# Mutating a minibinder against a FAS1-like dehydratase domain

The binder covers two neighbouring surfaces of a bacterial FAS1-like dehydratase domain-containing protein: the edge of a β-sheet and the helices beside it. The starting 70-residue minibinder lays its fourth strand along that edge and its first helix against the helical patch. All structures and outcomes here are computed rather than measured, so real binding may differ.

Target sequence: MRFPSRYAARVAIESLLTEELRSFIGRSGPEVTVYVSAGAVERAADVFRGTREGLALAPGAPVPGFVLAALESDVPRVAPPEPLPKSLLVSNEWHFERPLRLGEALTAQAKVADITERLGGRFGQALYVRTEVEFRDDAGALVARSSMTLMHYDPSGASPAGEEES

Starting binder sequence: LPKIDKVDGLPFEFVQPLLEVSEDVEVEDTDEAITMTVPAEDEDGDIIVFTITLEKDGSKLKIEPEYYPR

Computed backbone of the complex, before any changes:
Amino acid sequence: MRFPSRYAARVAIESLLTEELRSFIGRSGPEVTVYVSAGAVERAADVFRGTREGLALAPGAPVPGFVLAALESDVPRVAPPEPLPKSLLVSNEWHFERPLRLGEALTAQAKVADITERLGGRFGQALYVRTEVEFRDDAGALVARSSMTLMHYDPSGASPAGEEES
Amino acid sequence: LPKIDKVDGLPFEFVQPLLEVSEDVEVEDTDEAITMTVPAEDEDGDIIVFTITLEKDGSKLKIEPEYYPR
Repeated sequence: MRFPSRYAARVAIESLLTEELRSFIGRSGPEVTVYVSAGAVERAADVFRGTREGLALAPGAPVPGFVLAALESDVPRVAPPEPLPKSLLVSNEWHFERPLRLGEALTAQAKVADITERLGGRFGQALYVRTEVEFRDDAGALVARSSMTLMHYDPSGASPAGEEES
Repeated sequence: LPKIDKVDGLPFEFVQPLLEVSEDVEVEDTDEAITMTVPAEDEDGDIIVFTITLEKDGSKLKIEPEYYPR
């Protein structure tokens, strides 16, 4: 990679990462209030514990971090229009400044954090959309952040025999 | 293996069936993190292995799929 400039033989003529799609980077959804409710804790516990029993909930008690996932389901998404017909989860990460606590209200807002393009993998030409949701307390302090990346691809352009990147 | 459909935007719902029904969960318990490895099959018949990492200080939870062709 000795030519990182436009003098390189780099060709972007058929890039799927259009200026229209790029215009979504940094776009925010509406702010909403979400609640660390007993119902949210129970829904999340069903997923990550495999059972609903035995979870004792006291007001103000810290709850397991995976409860954030249940709160996130109530946050309006912001994403570009469906850039390709199929999508797959690539990753989801949750970062916490402090534990969530039962009964607290958080202000949540989603944004499109990044959009990138990859070529030459098993899925062919793909668009990676990363979104973030920030959860803030009533003083505006960050409590937690969720980051999710979806890969969008067109199965008609994908190759079952295409090279797999390791 | 459990089968996976595409999930719009919420990996938590995407992982739920795997954790409830999978008998093949491998758990790795280190000083810094618990890592669960959960295999599944996608709609095309390819193997997907989810790596779920919970840092023991409670600061981070991570879900990462890796797709393997059959």

Every mutation is made in the binder, on the running best, which at first is the starting design.

## Lysine in place of Leu61

In predicted binding, the Lys61 variant is severely impaired. Leu61, on the fourth strand, rests against target Phe66 and Trp94 and forms a backbone hydrogen bond with the latter. With lysine, the binder cannot be placed reliably, probably because burying a charge among aromatic rings is costly.

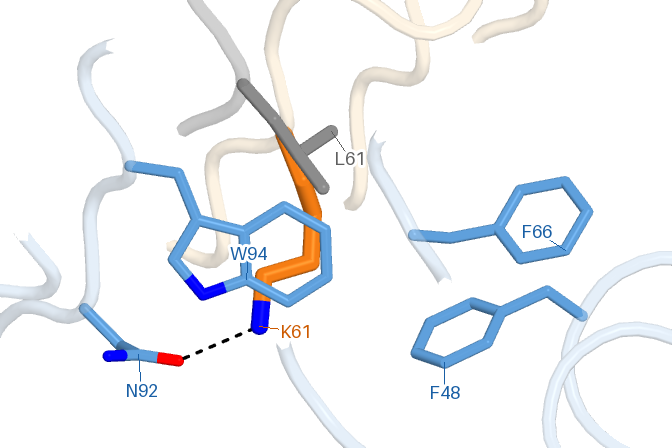
Lysine (orange) in place of Leu61 (gray), with target Phe48, Phe66, Asn92 and Trp94 in blue. In every panel, a dashed line is a polar contact in that particular model; only those that persist from model to model count as bonds in the text.

## Isoleucine in place of Pro11, valine in place of Phe12

With Ile11 and Val12, the binder likely ranks below the running best. In the first helix, Pro11 touches target Asn92 and Trp94, while Phe12 sits among target Ala44, Val47, Phe48, Ala69 and Ala70. The variant has no dependable pose. Valine may underfill that site, but neither mutation is tested alone.

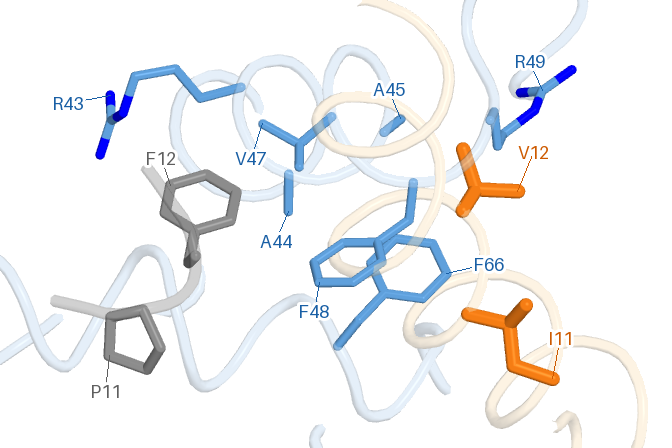
Isoleucine and valine in place of Pro11 and Phe12, overlaid on the earlier pose, with target Ala44, Val47 and Phe48.

## Leucine in place of Gln16

The modelled interaction between the target and the Leu16 variant benefits greatly. Gln16, in the first helix, touches target Val47, whereas leucine reaches both Val47 and Phe48. A nonpolar side chain plausibly covers this greasy pair better. Binder Val7 also gains a backbone hydrogen bond with target Leu89. This design becomes the running best.

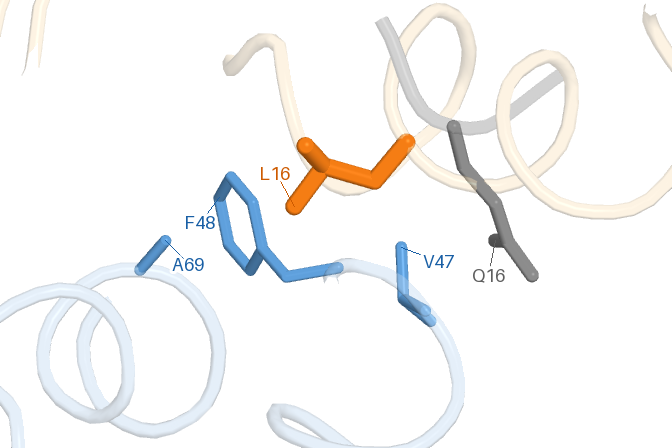
Leucine in place of Gln16, with target Val47, Phe48 and Ala69.

## Lysine in place of Met36, threonine in place of Ser59

Predicted binding is improved in this double variant. Met36, on the second strand, leans on target Phe48; lysine instead hydrogen-bonds to the backbone of target Val47. Thr59 keeps serine's backbone bond from a loop to target Phe96. Binder Ile52 and Leu61 now meet target Phe48, and binder Leu54 takes over from Leu61 against target Phe66. This repacking may help, though neither mutation can be credited alone. Both carry forward.

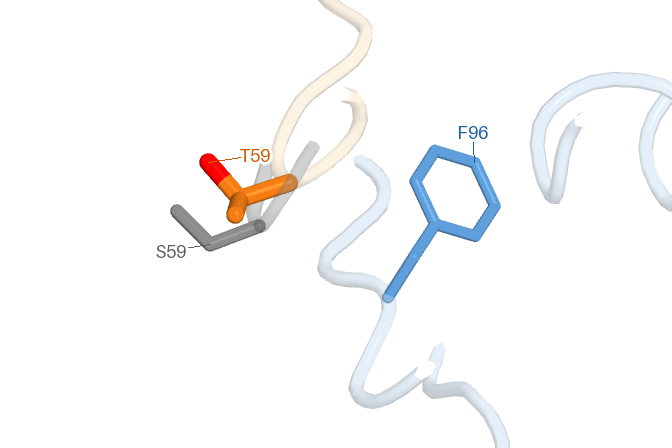
Threonine in place of Ser59, with target Phe96.

## Glutamine in place of Phe12

With Gln12, the binder likely ranks far below the running best. The ring's broad contact with the target helices, including Val47, Phe48 and Ala70, gives way to a hydrogen bond with the backbone of target Ala69. That seems poor compensation for the lost nonpolar burial.

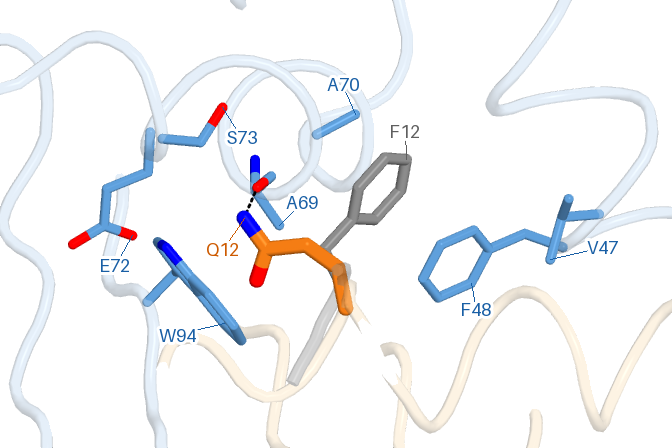
Glutamine in place of Phe12, with target Val47, Phe48, Ala69 and Ala70.

## Leucine in place of Asp8, tyrosine in place of Leu19

The computed interaction with this variant suffers badly. Loop residue Asp8 hydrogen-bonds to target Ser87, and helix residue Leu19 touches target Val47. After mutation, no convincing pose emerges. Either the lost polar group or tyrosine's bulk could be responsible.

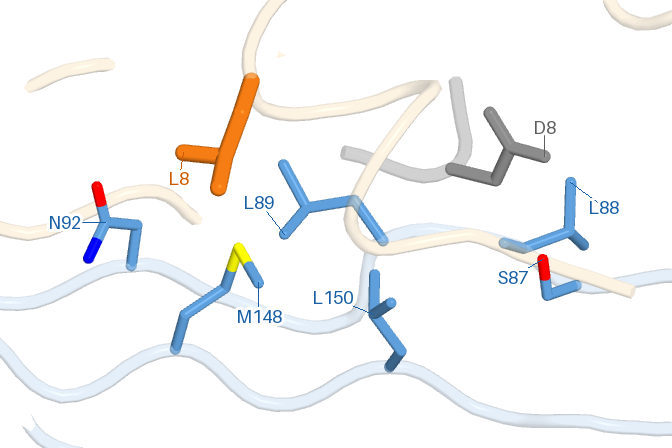
Leucine in place of Asp8, overlaid on the earlier pose, with target Ser87, Leu88 and Leu89.

## Serine in place of Ile63

Binding of the Ser63 variant is expected to be greatly impaired. Ile63 pairs its backbone with target Asn92, but serine pairs with target Val90 and bonds to the backbone of target Leu89. The pose shifts, and binder Val7 loses its backbone bond. Isoleucine's preference for β-strands may help keep the sheets in register.

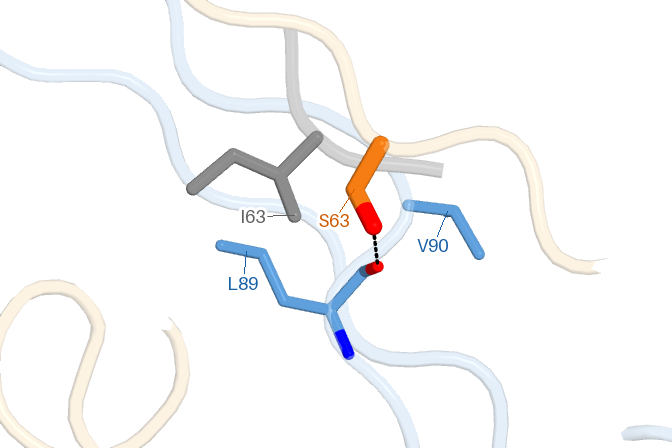
Serine in place of Ile63, the old binder overlaid on the new pose, with target Leu89 and Val90.

## Arginine in place of Leu61

With Arg61, the binder likely falls far below the running best. Leucine here nestles among target Phe48, Trp94 and Phe96, and arginine leaves the binder's placement uncertain. As with lysine, the aromatic cluster appears to reject a charged side chain.

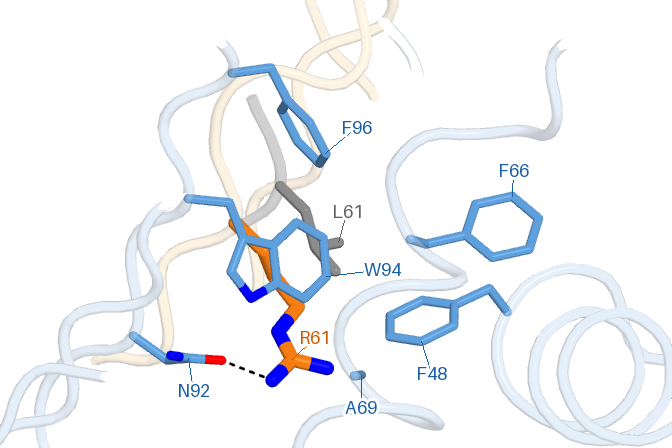
Arginine in place of Leu61, with target Phe48, Phe66, Trp94 and Phe96.

## Glutamine in place of Glu13

The predicted interaction between the target and the Gln13 variant suffers. Glu13, in the first helix, hydrogen-bonds to target Ser73, while glutamine finds no lasting partner. The two are similar in size, which suggests that the carboxylate matters as the stronger hydrogen-bond acceptor.

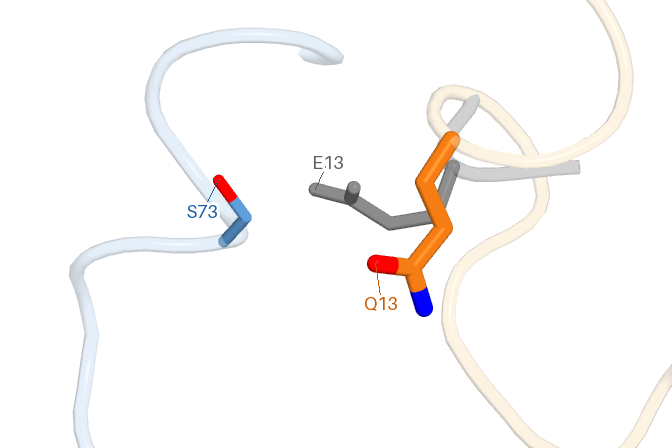
Glutamine in place of Glu13, with target Ser73.

## Methionine in place of Val7, isoleucine in place of Tyr67

Modelled binding is heavily impaired in this variant. Met7 retains valine's loop contacts with target Leu88 and Leu89. On the fourth strand, Ile67 loses tyrosine's contact with target Leu88 and its hydrogen bond to the Leu89 backbone, touching target Phe123 instead. Binder Thr59 and Leu61 also lose their backbone pairing. The contacts cast suspicion on Ile67, although its effect is not isolated.

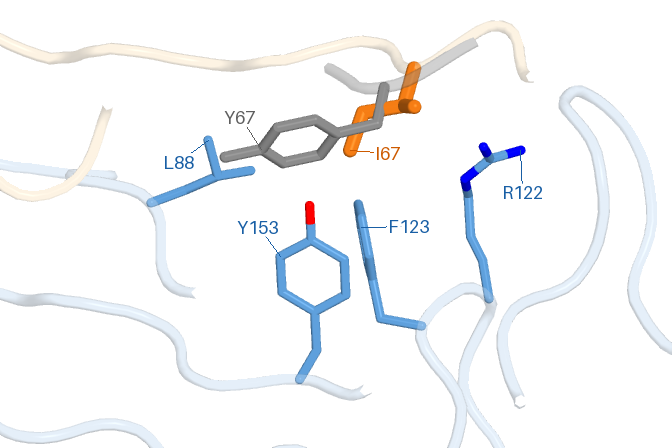
Isoleucine in place of Tyr67, the old binder overlaid on the new pose, with target Leu88, Arg122 and Phe123.

## Valine in place of Pro69

With Val69, the binder likely ranks far beneath the running best. Near the binder's C-terminus, proline touches target Arg122 and Ala161; valine keeps only the former. Binder Val7, Asp8 and Leu61 also lose some packing, but these modest changes do not readily explain so large a drop.

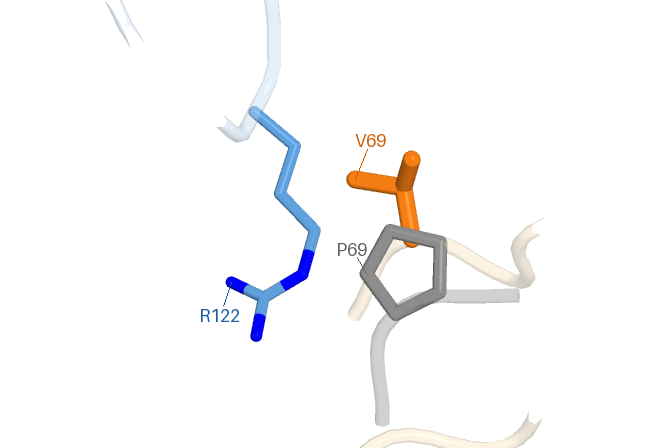
Valine in place of Pro69, the old binder overlaid on the new pose, with target Arg122.

## Proline in place of Leu10

The target's interaction with the Pro10 variant is predicted to benefit. Proline keeps leucine's contacts with target Glu72 and Met148 and trades Ser73 for Arg77, which also gains a hydrogen bond to the backbone of binder Asp8. The ring may stiffen the loop before the first helix in a suitable shape. Pro10 joins the running best.

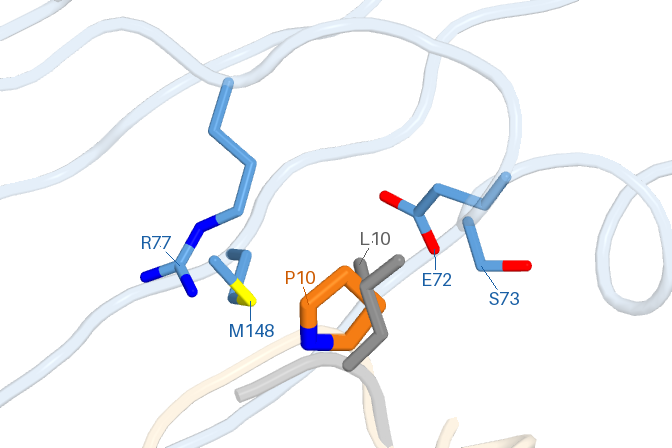
Proline in place of Leu10, with target Glu72, Ser73, Arg77 and Met148.

## Isoleucine in place of Phe12

In computed binding, the Ile12 variant is impaired. Phenylalanine touches target Val47, Ala69 and Ala70, whereas isoleucine meets target Phe48 and Ala69. Nonpolar character alone seems insufficient: together with the valine and glutamine designs, this suggests that the site prefers a broad, flat ring.

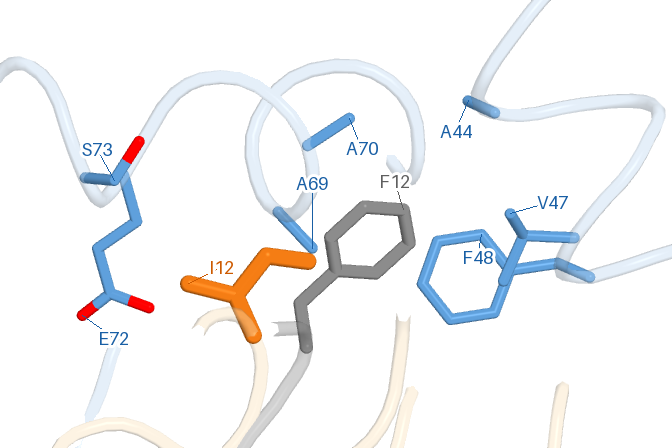
Isoleucine in place of Phe12, with target Val47, Phe48, Ala69 and Ala70.

## Tryptophan in place of Gly58

With Trp58, the binder likely trails the running best by a wide margin. The loop glycine only grazes target Phe96, while tryptophan reaches target Arg49, Pro64, Gly65 and Phe66. The pose shifts, however, and binder Val7, Asp8 and Pro10 lose contacts. The added bulk may lever the binder out of position.

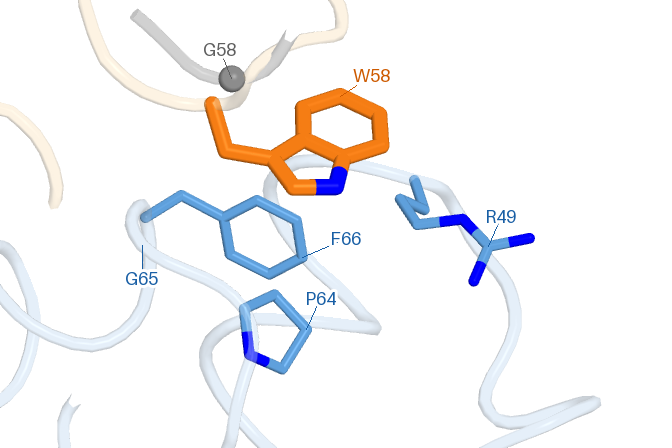
Tryptophan in place of Gly58, the old binder overlaid on the new pose, with target Arg49, Pro64, Gly65 and Phe66.

## Glutamine in place of Asp46, phenylalanine in place of Lys60

The modelled interaction with this variant suffers. Asp46, on the third strand, forms a salt bridge with target Arg122 that neutral glutamine cannot replace. Phe60 keeps lysine's contact with target His95 and adds target Glu93. The lost bridge may outweigh the added packing, though the two effects cannot be separated.

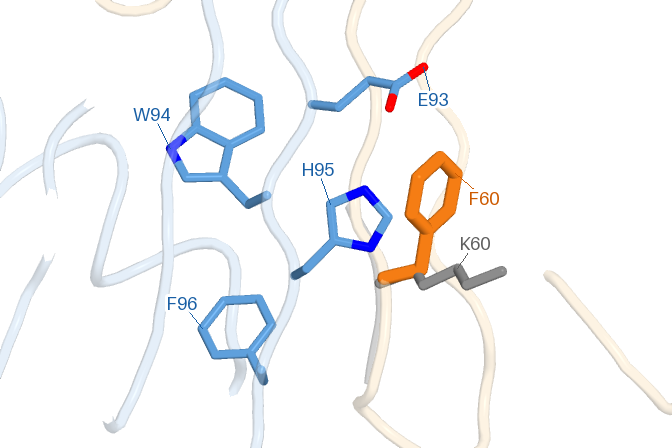
Phenylalanine in place of Lys60, with target Glu93, Trp94, His95 and Phe96.

## Glutamine in place of Asp8, phenylalanine in place of Lys62

Expected binding is sharply impaired in this variant. Gln8 exchanges aspartate's contacts with target Arg77 and Ser87 for a hydrogen bond to target Glu82. On the fourth strand, Phe62 still touches target Glu93 but forfeits lysine's salt bridge to it. Either polar loss could contribute.

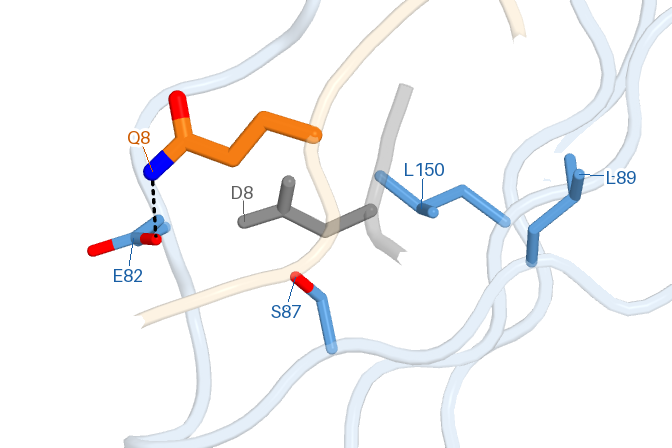
Glutamine in place of Asp8, with target Glu82, Ser87 and Leu89.

## Leu16, Lys36, Thr59 and Pro10 together

The best design overall carries these four mutations and is predicted to bind far better than the start, with a confidently modelled interface.

Final binder sequence: LPKIDKVDGPPFEFVLPLLEVSEDVEVEDTDEAITKTVPAEDEDGDIIVFTITLEKDGTKLKIEPEYYPR

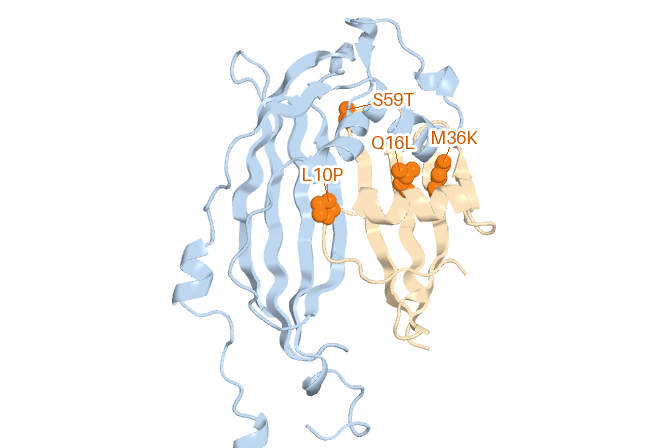
The final complex, with the target pale blue, the binder pale orange and the mutated side chains as orange spheres.

The predictions favor a binder that extends the target's sheet, pairing binder residues 59, 61 and 63 with the backbones of target Phe96, Trp94 and Asn92, and binder Val7 with target Leu89. They also favor nonpolar cover for target Val47, Phe48 and the nearby aromatics, through a ring at binder position 12 and leucines at 16 and 61. Isoleucine at 63 and prolines at 10 and 69 are preferred over the alternatives tried.

Around this core, the predictions favor matched polar groups, notably binder Glu13 facing target Ser73. Paired mutations give less direct support to binder Asp8, Lys36 and Tyr67 for hydrogen bonds, and Asp46 and Lys62 for salt bridges. They argue against positive charge at binder position 61, smaller or polar side chains at 12, serine at 63 and bulk at 58.